User: What chemical problem does this site on the bacterial methylated-DNA--[protein]-cysteine S-methyltransferase pose for a nanobody?

Target: MKKYPPFYQKAWKACMTIPPGQTRSYKWLAARAGNPKAARAAAIAMKNNPFAPLVPCHRVIRSDGSLGGYSGPGGIKRKMRLLRKESQRKKSNQ

Starting nanobody: QVQLVESGGGLVQVGGSLRLSCVVSGSTISGKLMGWYRQAPGKRREMVADILNKGNIEYAGSVKGRFTISRDNAKKTSYLQMNNVKPEDTGVYYCRLIPFRVYWGQGTQVTVSS

Structure prediction before any mutation:
Amino acid sequence: MKKYPPFYQKAWKACMTIPPGQTRSYKWLAARAGNPKAARAAAIAMKNNPFAPLVPCHRVIRSDGSLGGYSGPGGIKRKMRLLRKESQRKKSNQ
Amino acid sequence: QVQLVESGGGLVQVGGSLRLSCVVSGSTISGKLMGWYRQAPGKRREMVADILNKGNIEYAGSVKGRFTISRDNAKKTSYLQMNNVKPEDTGVYYCRLIPFRVYWGQGTQVTVSS
């Protein structure tokens, strides 16, 4: 992780705090990474995430609650399946 | 505050058809993952269908070819068209929405009579 830009490291660390069954926006992620105006850079950091699934980039979505377009080739169906599986984790995992 | 309200449940004969609706208030639904789930007594809740958009729909194998999920983003509504119903389709049907947290409806009962 130390070989990556500090902003990417902060964004990945913030992403790791998102519990299963919840999502956060790229804007939220950028703010937690120290630059609240850098939502696009946070999205790029998620796209370039080398630590999936430990860094759960599937839990990051657009500010309006939409899943967004592609999180990379073929990623949207995988994102759907991961979020669906986590939504079935009932309150036992709170 | 986001609320999901299912409707359209009831008694249906084996081989018959039923259409469920889920109306969302307090949020738009465009671009958000919606789904239908069901739970029979004594069993765990299981996925029936998920929809993001027309190109991204998934069905449980047990309902594929019989059920159709759709959505009307302008009406903030998801539909589940149930055709050729079987006794094993009996259960409480729940609508689910995923923005920042998971939202569930209260459920609507579907009972398939032989």

Advisor: The site mixes a helical face, where positively charged side chains sit beside hydrophobic ones, with loops that expose backbone. A binder has to accommodate charge, nonpolar surface and hydrogen-bonding groups at close quarters. Every structure and binding effect here comes from computation, not experiment. Numbering runs sequentially along each chain, without an antibody scheme, and each candidate is compared with the parent, the best design so far.

User: Is the nanobody's G55→D substitution, in CDR2, a gain or a loss for binding?

Advisor: Seemingly neither; it is predicted to be a wash. The backbone of G55 hydrogen-bonds to the target's K77, whereas aspartate only grazes that lysine. The added negative charge forms no salt bridge, and the parent stays.

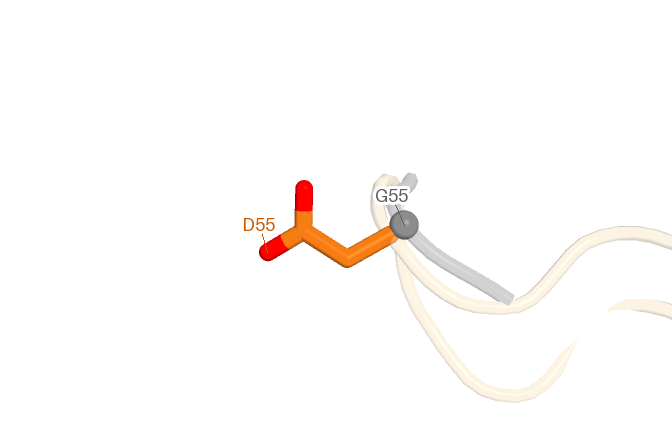
G55→D, with no target residue close enough to draw; in the close-ups, the old side chain is gray, the new one orange and target residues blue. Dashes in these pictures mark polar contacts in a single prediction; only those that persist from model to model count as bonds in the text.

User: What is the net effect of G31→S in CDR1?

Advisor: A predicted net loss. Both residues make a backbone-to-backbone hydrogen bond with the target's L67, and serine adds contact with target S66. The contacts don't explain the loss, though glycine may adopt the required backbone shape more easily. G31 stays.

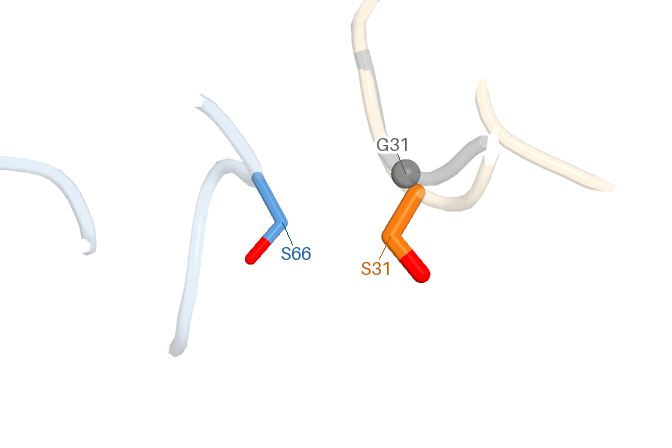
G31→S beside target S66.

User: Is I98→Q, in CDR3, likely to gain or lose affinity?

Advisor: It is predicted to gain. Isoleucine rests against the target's L83; glutamine keeps that contact and also hydrogen-bonds to the L83 backbone. Other contacts shift both ways, with the nanobody's K32 reaching target S66 and its L33 leaving target L67. The likely benefit is an amide that can satisfy a backbone group, which isoleucine cannot. This candidate becomes the parent.

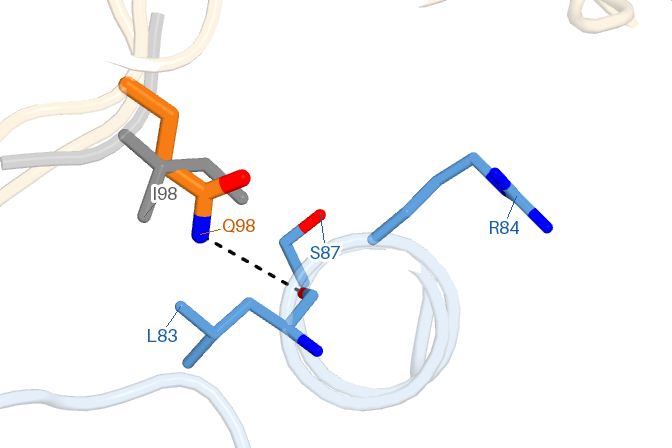
I98→Q with target L83, R84 and S87.

User: Does V102→T, also in CDR3, count as a gain or a loss?

Advisor: A loss, by the prediction. Valine and the similarly shaped threonine both merely brush the target's S87, and the new hydroxyl finds no hydrogen-bond partner on the target. The contacts offer no clear cause, and V102 is kept.

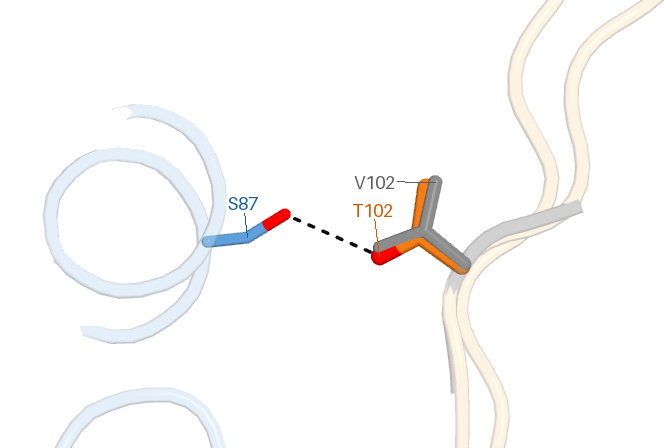
V102→T near target S87.

User: What is the net effect of P99→T in the same loop?

Advisor: A net gain in predicted binding. Proline and threonine both lie against the target's G65, so the contacts don't account for it. Removing the proline ring might let CDR3 settle more comfortably, but that is conjecture. T99 joins Q98 in the parent.

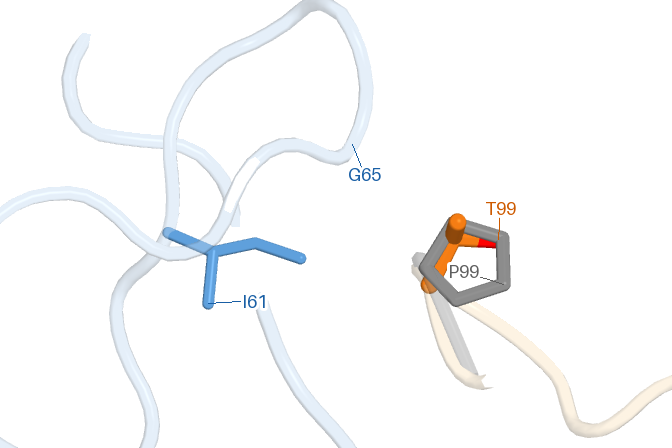
P99→T with target I61 and G65.

User: Assess whether T99→S is likely to gain or lose affinity.

Advisor: It is expected to lose. Threonine sits against target G65, while serine only skims T23, I61, D64 and G65. The nanobody's Q98 also loses its hold on L83, and its F100 loses packing against T23. Threonine's extra methyl group probably helps seat the loop, so T99 remains.

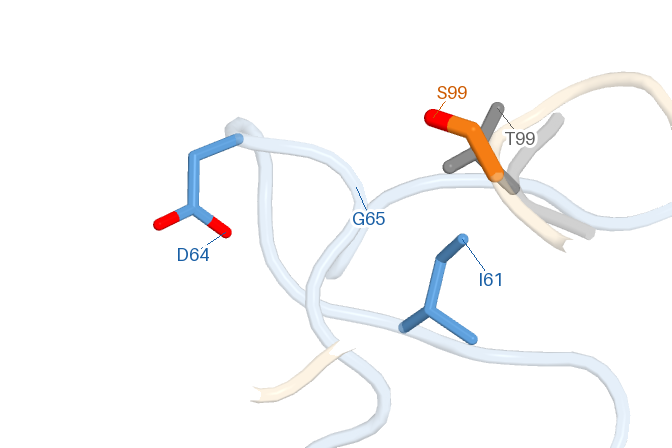
T99→S with target I61, D64 and G65.

User: Would F100→D, in CDR3, be a gain or a loss?

Advisor: The prediction is a loss. The phenylalanine nestles among the target's T23, R24, S25, I61, S63 and G65. Aspartate makes only glancing contact with T23, I61 and G65, and Q98's hydrogen bond to L83 disappears. Despite the nearby arginines, no salt bridge forms, which suggests that this spot needs a broad nonpolar surface more than a charge. F100 stays.

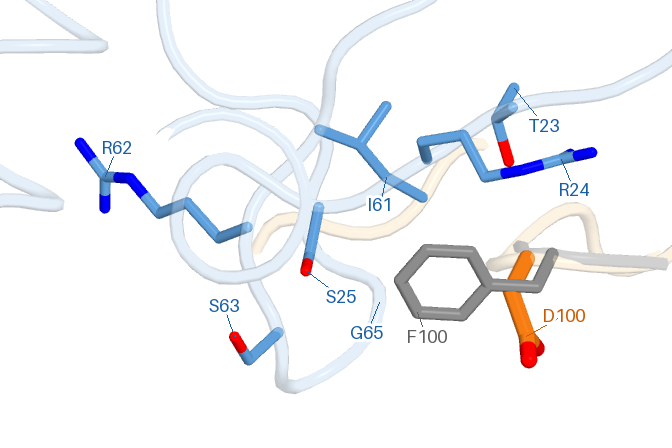
F100→D among target T23, R24, S25, I61, R62, S63 and G65.

User: What net effect does R96→P have, at the base of CDR3?

Advisor: A computed net loss. Arginine hydrogen-bonds to the target's S87, whereas proline just brushes R84. The nanobody's L33, Y37 and D50 pick up packing contacts, but M47 leaves target R84, E58 loses its salt bridge to it, and Q98 loses its hydrogen bond. Proline may both remove a polar contact and distort the loop's base. R96 is retained.

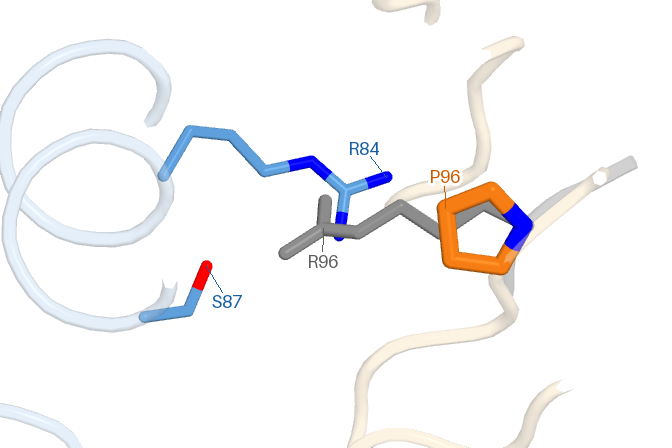
R96→P with target R84 and S87.

User: Is L52→G, in CDR2, likely to gain or lose affinity?

Advisor: It is predicted to gain. Leucine contacts the target's hydrophobic L67, I76 and M80, and glycine hardly reaches L67 and M80. In exchange, the nanobody's L33 and N53 settle against L67, and N53 hydrogen-bonds to the backbone of target G68. Removing the side chain apparently lets its neighbors fit better. G52 is carried forward in the new parent.

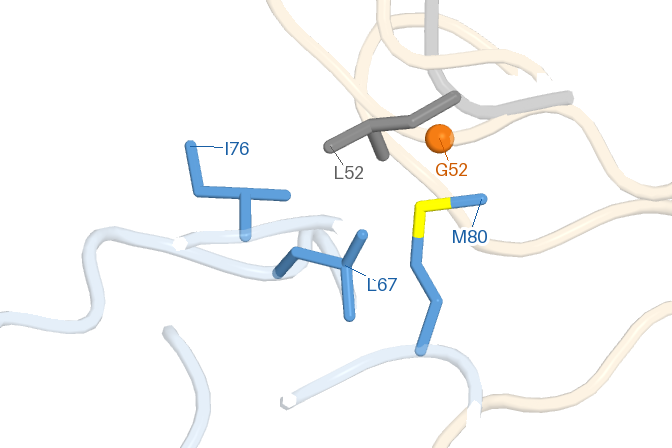
L52→G with target L67, I76 and M80.

User: Is D50→Y, in CDR2, a gain or a loss?

Advisor: A large predicted loss. Aspartate forms a salt bridge with the target's R84. With tyrosine, the complex cannot be modelled reliably, so its contacts are unknown. Lost charge, added bulk or both could be responsible. D50 stays.

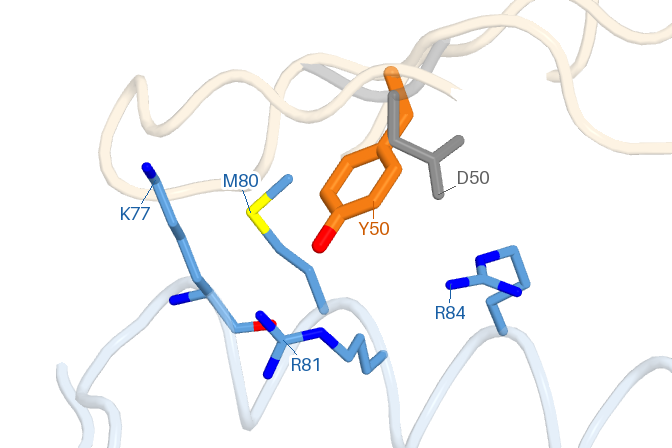
D50→Y laid onto the parent's pose, with target K77, M80, R81 and R84.

User: What is the net effect of N53→Y in that loop?

Advisor: A net loss in modelled binding. Asparagine touches target L67 and I76 and hydrogen-bonds to the G68 backbone. Tyrosine spreads across R62, L67, G68, G69 and I76 and hydrogen-bonds to R62, but gives up the bond to G68. The wider contact seems not to compensate, and N53 is kept.

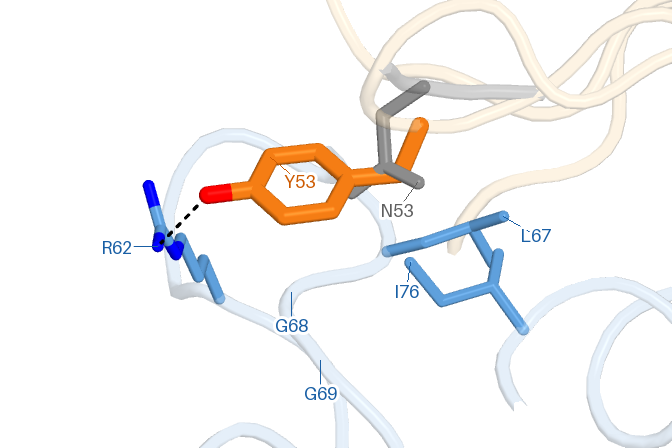
N53→Y with target R62, L67, G68, G69 and I76.

User: Assess whether D50→E is likely to gain or lose affinity.

Advisor: Likely neither; predicted affinity holds. Glutamate preserves the salt bridge to target R84 and adds some packing against it. Together with the tyrosine result, this suggests that an acid of either length suits the position. The parent keeps D50.

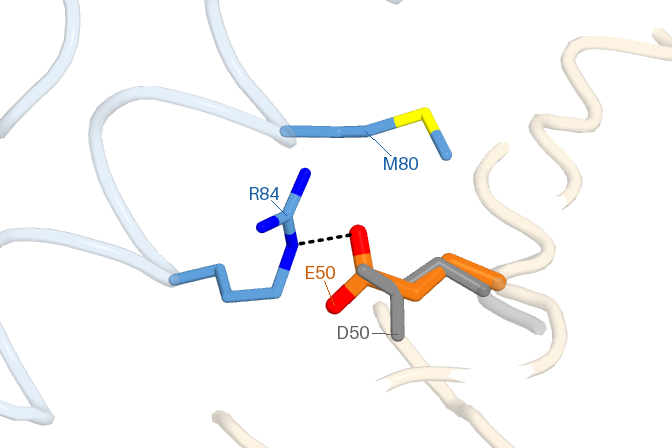
D50→E with target M80 and R84.

User: Does G52→A come out as a gain or a loss?

Advisor: It comes out as a predicted loss. Alanine makes firmer contact with target M80 than glycine does, but the nanobody's N53 loses L67, I76 and its hydrogen bond to G68. As with leucine, a side chain here seems to keep N53 from its place, either through bulk or by restricting the backbone. G52 remains.

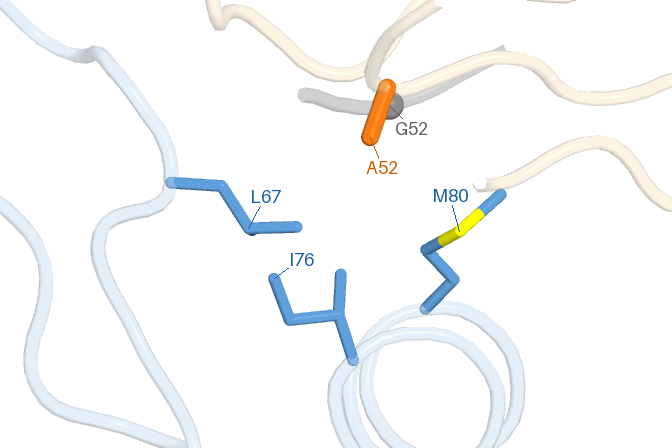
G52→A with target L67, I76 and M80.

User: What net effect follows from L33→N in CDR1?

Advisor: A large net loss is predicted. Leucine lies against the target's L67, M80 and L83, while asparagine makes no stable contact with the target. The nanobody shifts position, and Q98 lets go of L83. A polar amide is probably a poor match for this hydrophobic patch, which appears to anchor the pose. L33 stays.

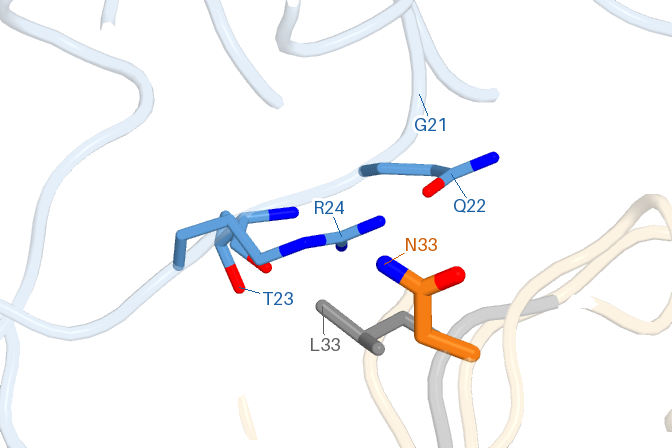
L33→N, with the parent laid onto the new pose, beside target G21, Q22, T23 and R24.

User: Is T99→H likely to gain or lose affinity?

Advisor: It is expected to lose heavily. Histidine keeps the backbone hydrogen bond to target T23 but loses threonine's contact with G65. The nanobody's Y37, R96 and F100 gain contacts, yet Q98 detaches from target L83 and K32 from target S66. The ring may be too large to seat the loop as threonine does. T99 is retained.

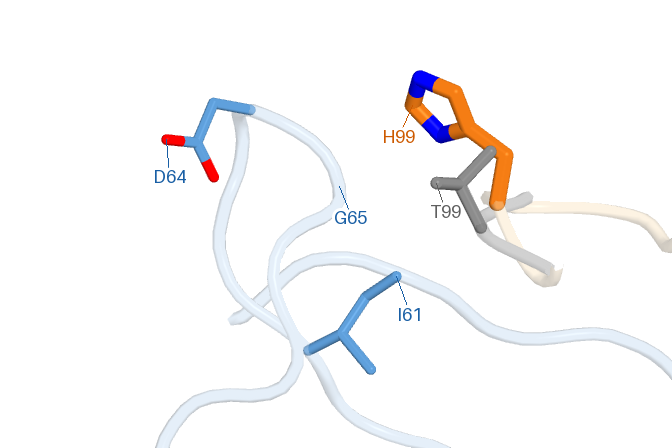
T99→H with target I61, D64 and G65.

User: Would N53→I be a gain or a loss?

Advisor: A loss, according to the prediction. Isoleucine touches target G68 and I76 but gives up asparagine's contact with L67, and its side chain cannot hydrogen-bond to G68. Tyrosine also lacks that bond, which supports the inference that it matters. N53 stays.

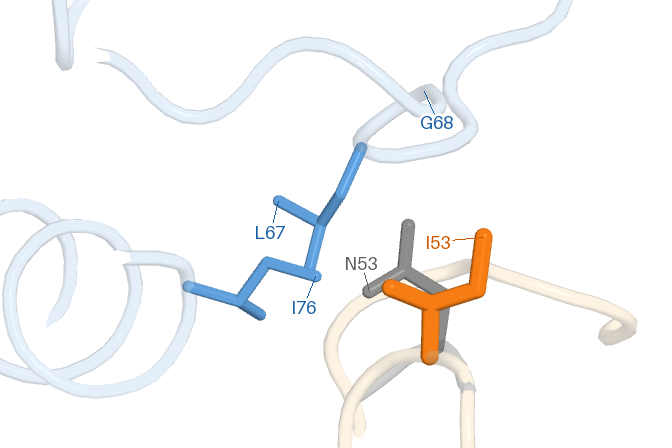
N53→I with target L67, G68 and I76.

User: What is the net effect of I57→L in CDR2?

Advisor: No net effect is predicted. Both side chains only graze the target's K77, so exchanging these isomers changes little at the interface. The parent keeps I57.

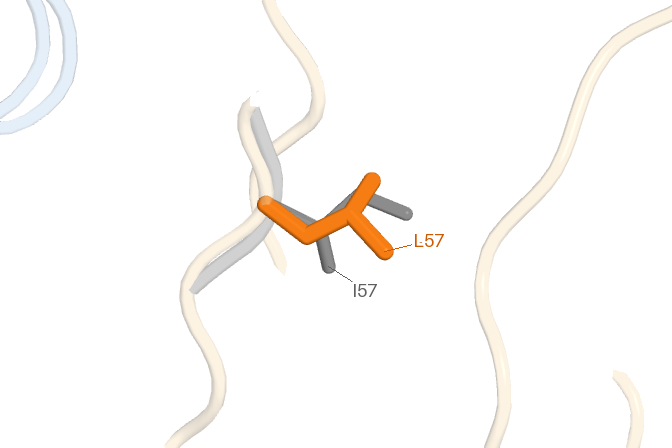
I57→L, with no target residue close enough to draw.

User: Which design is best overall?

Advisor: The one carrying I98→Q, P99→T and L52→G. It is predicted to bind far better than the starting nanobody, and its interface is modelled with confidence.

Final nanobody: QVQLVESGGGLVQVGGSLRLSCVVSGSTISGKLMGWYRQAPGKRREMVADIGNKGNIEYAGSVKGRFTISRDNAKKTSYLQMNNVKPEDTGVYYCRLQTFRVYWGQGTQVTVSS

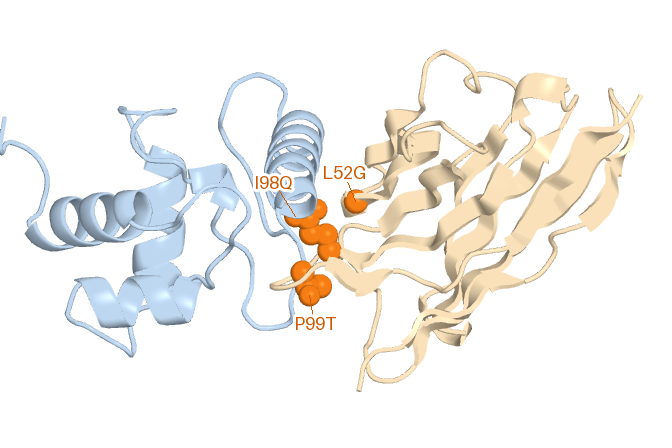
The final complex, with the target pale blue, the nanobody pale orange and the side chains that differ from the start as orange spheres.

User: What does this target want from a binder?

Advisor: The predictions favor nonpolar anchors surrounded by well-placed polar groups. The nanobody's L33 covers the target's L67, M80 and L83, while its F100 lies among the loop residues around T23 and I61. On the charged helix, an acid at nanobody position 50, aspartate or glutamate, pairs with target R84. The nanobody's E58 pairs with target R81, though no candidate tests it.

Exposed target backbone appears to reward amides: Q98 bonds to L83, and N53 to G68, with glycine at nanobody position 52 seemingly making room. The predictions also prefer R96, which bonds to target S87, threonine at 99 over proline, serine or histidine, and glycine at 31 and valine at 102 over the alternatives tried. Nanobody positions 55 and 57 tolerate the substitutions made there.

They disfavor small polar replacements for L33 or F100, tyrosine at 50, proline at 96 and a side chain at 52. Extra contact alone does not ensure a predicted gain, particularly when it costs a hydrogen bond to the target's backbone.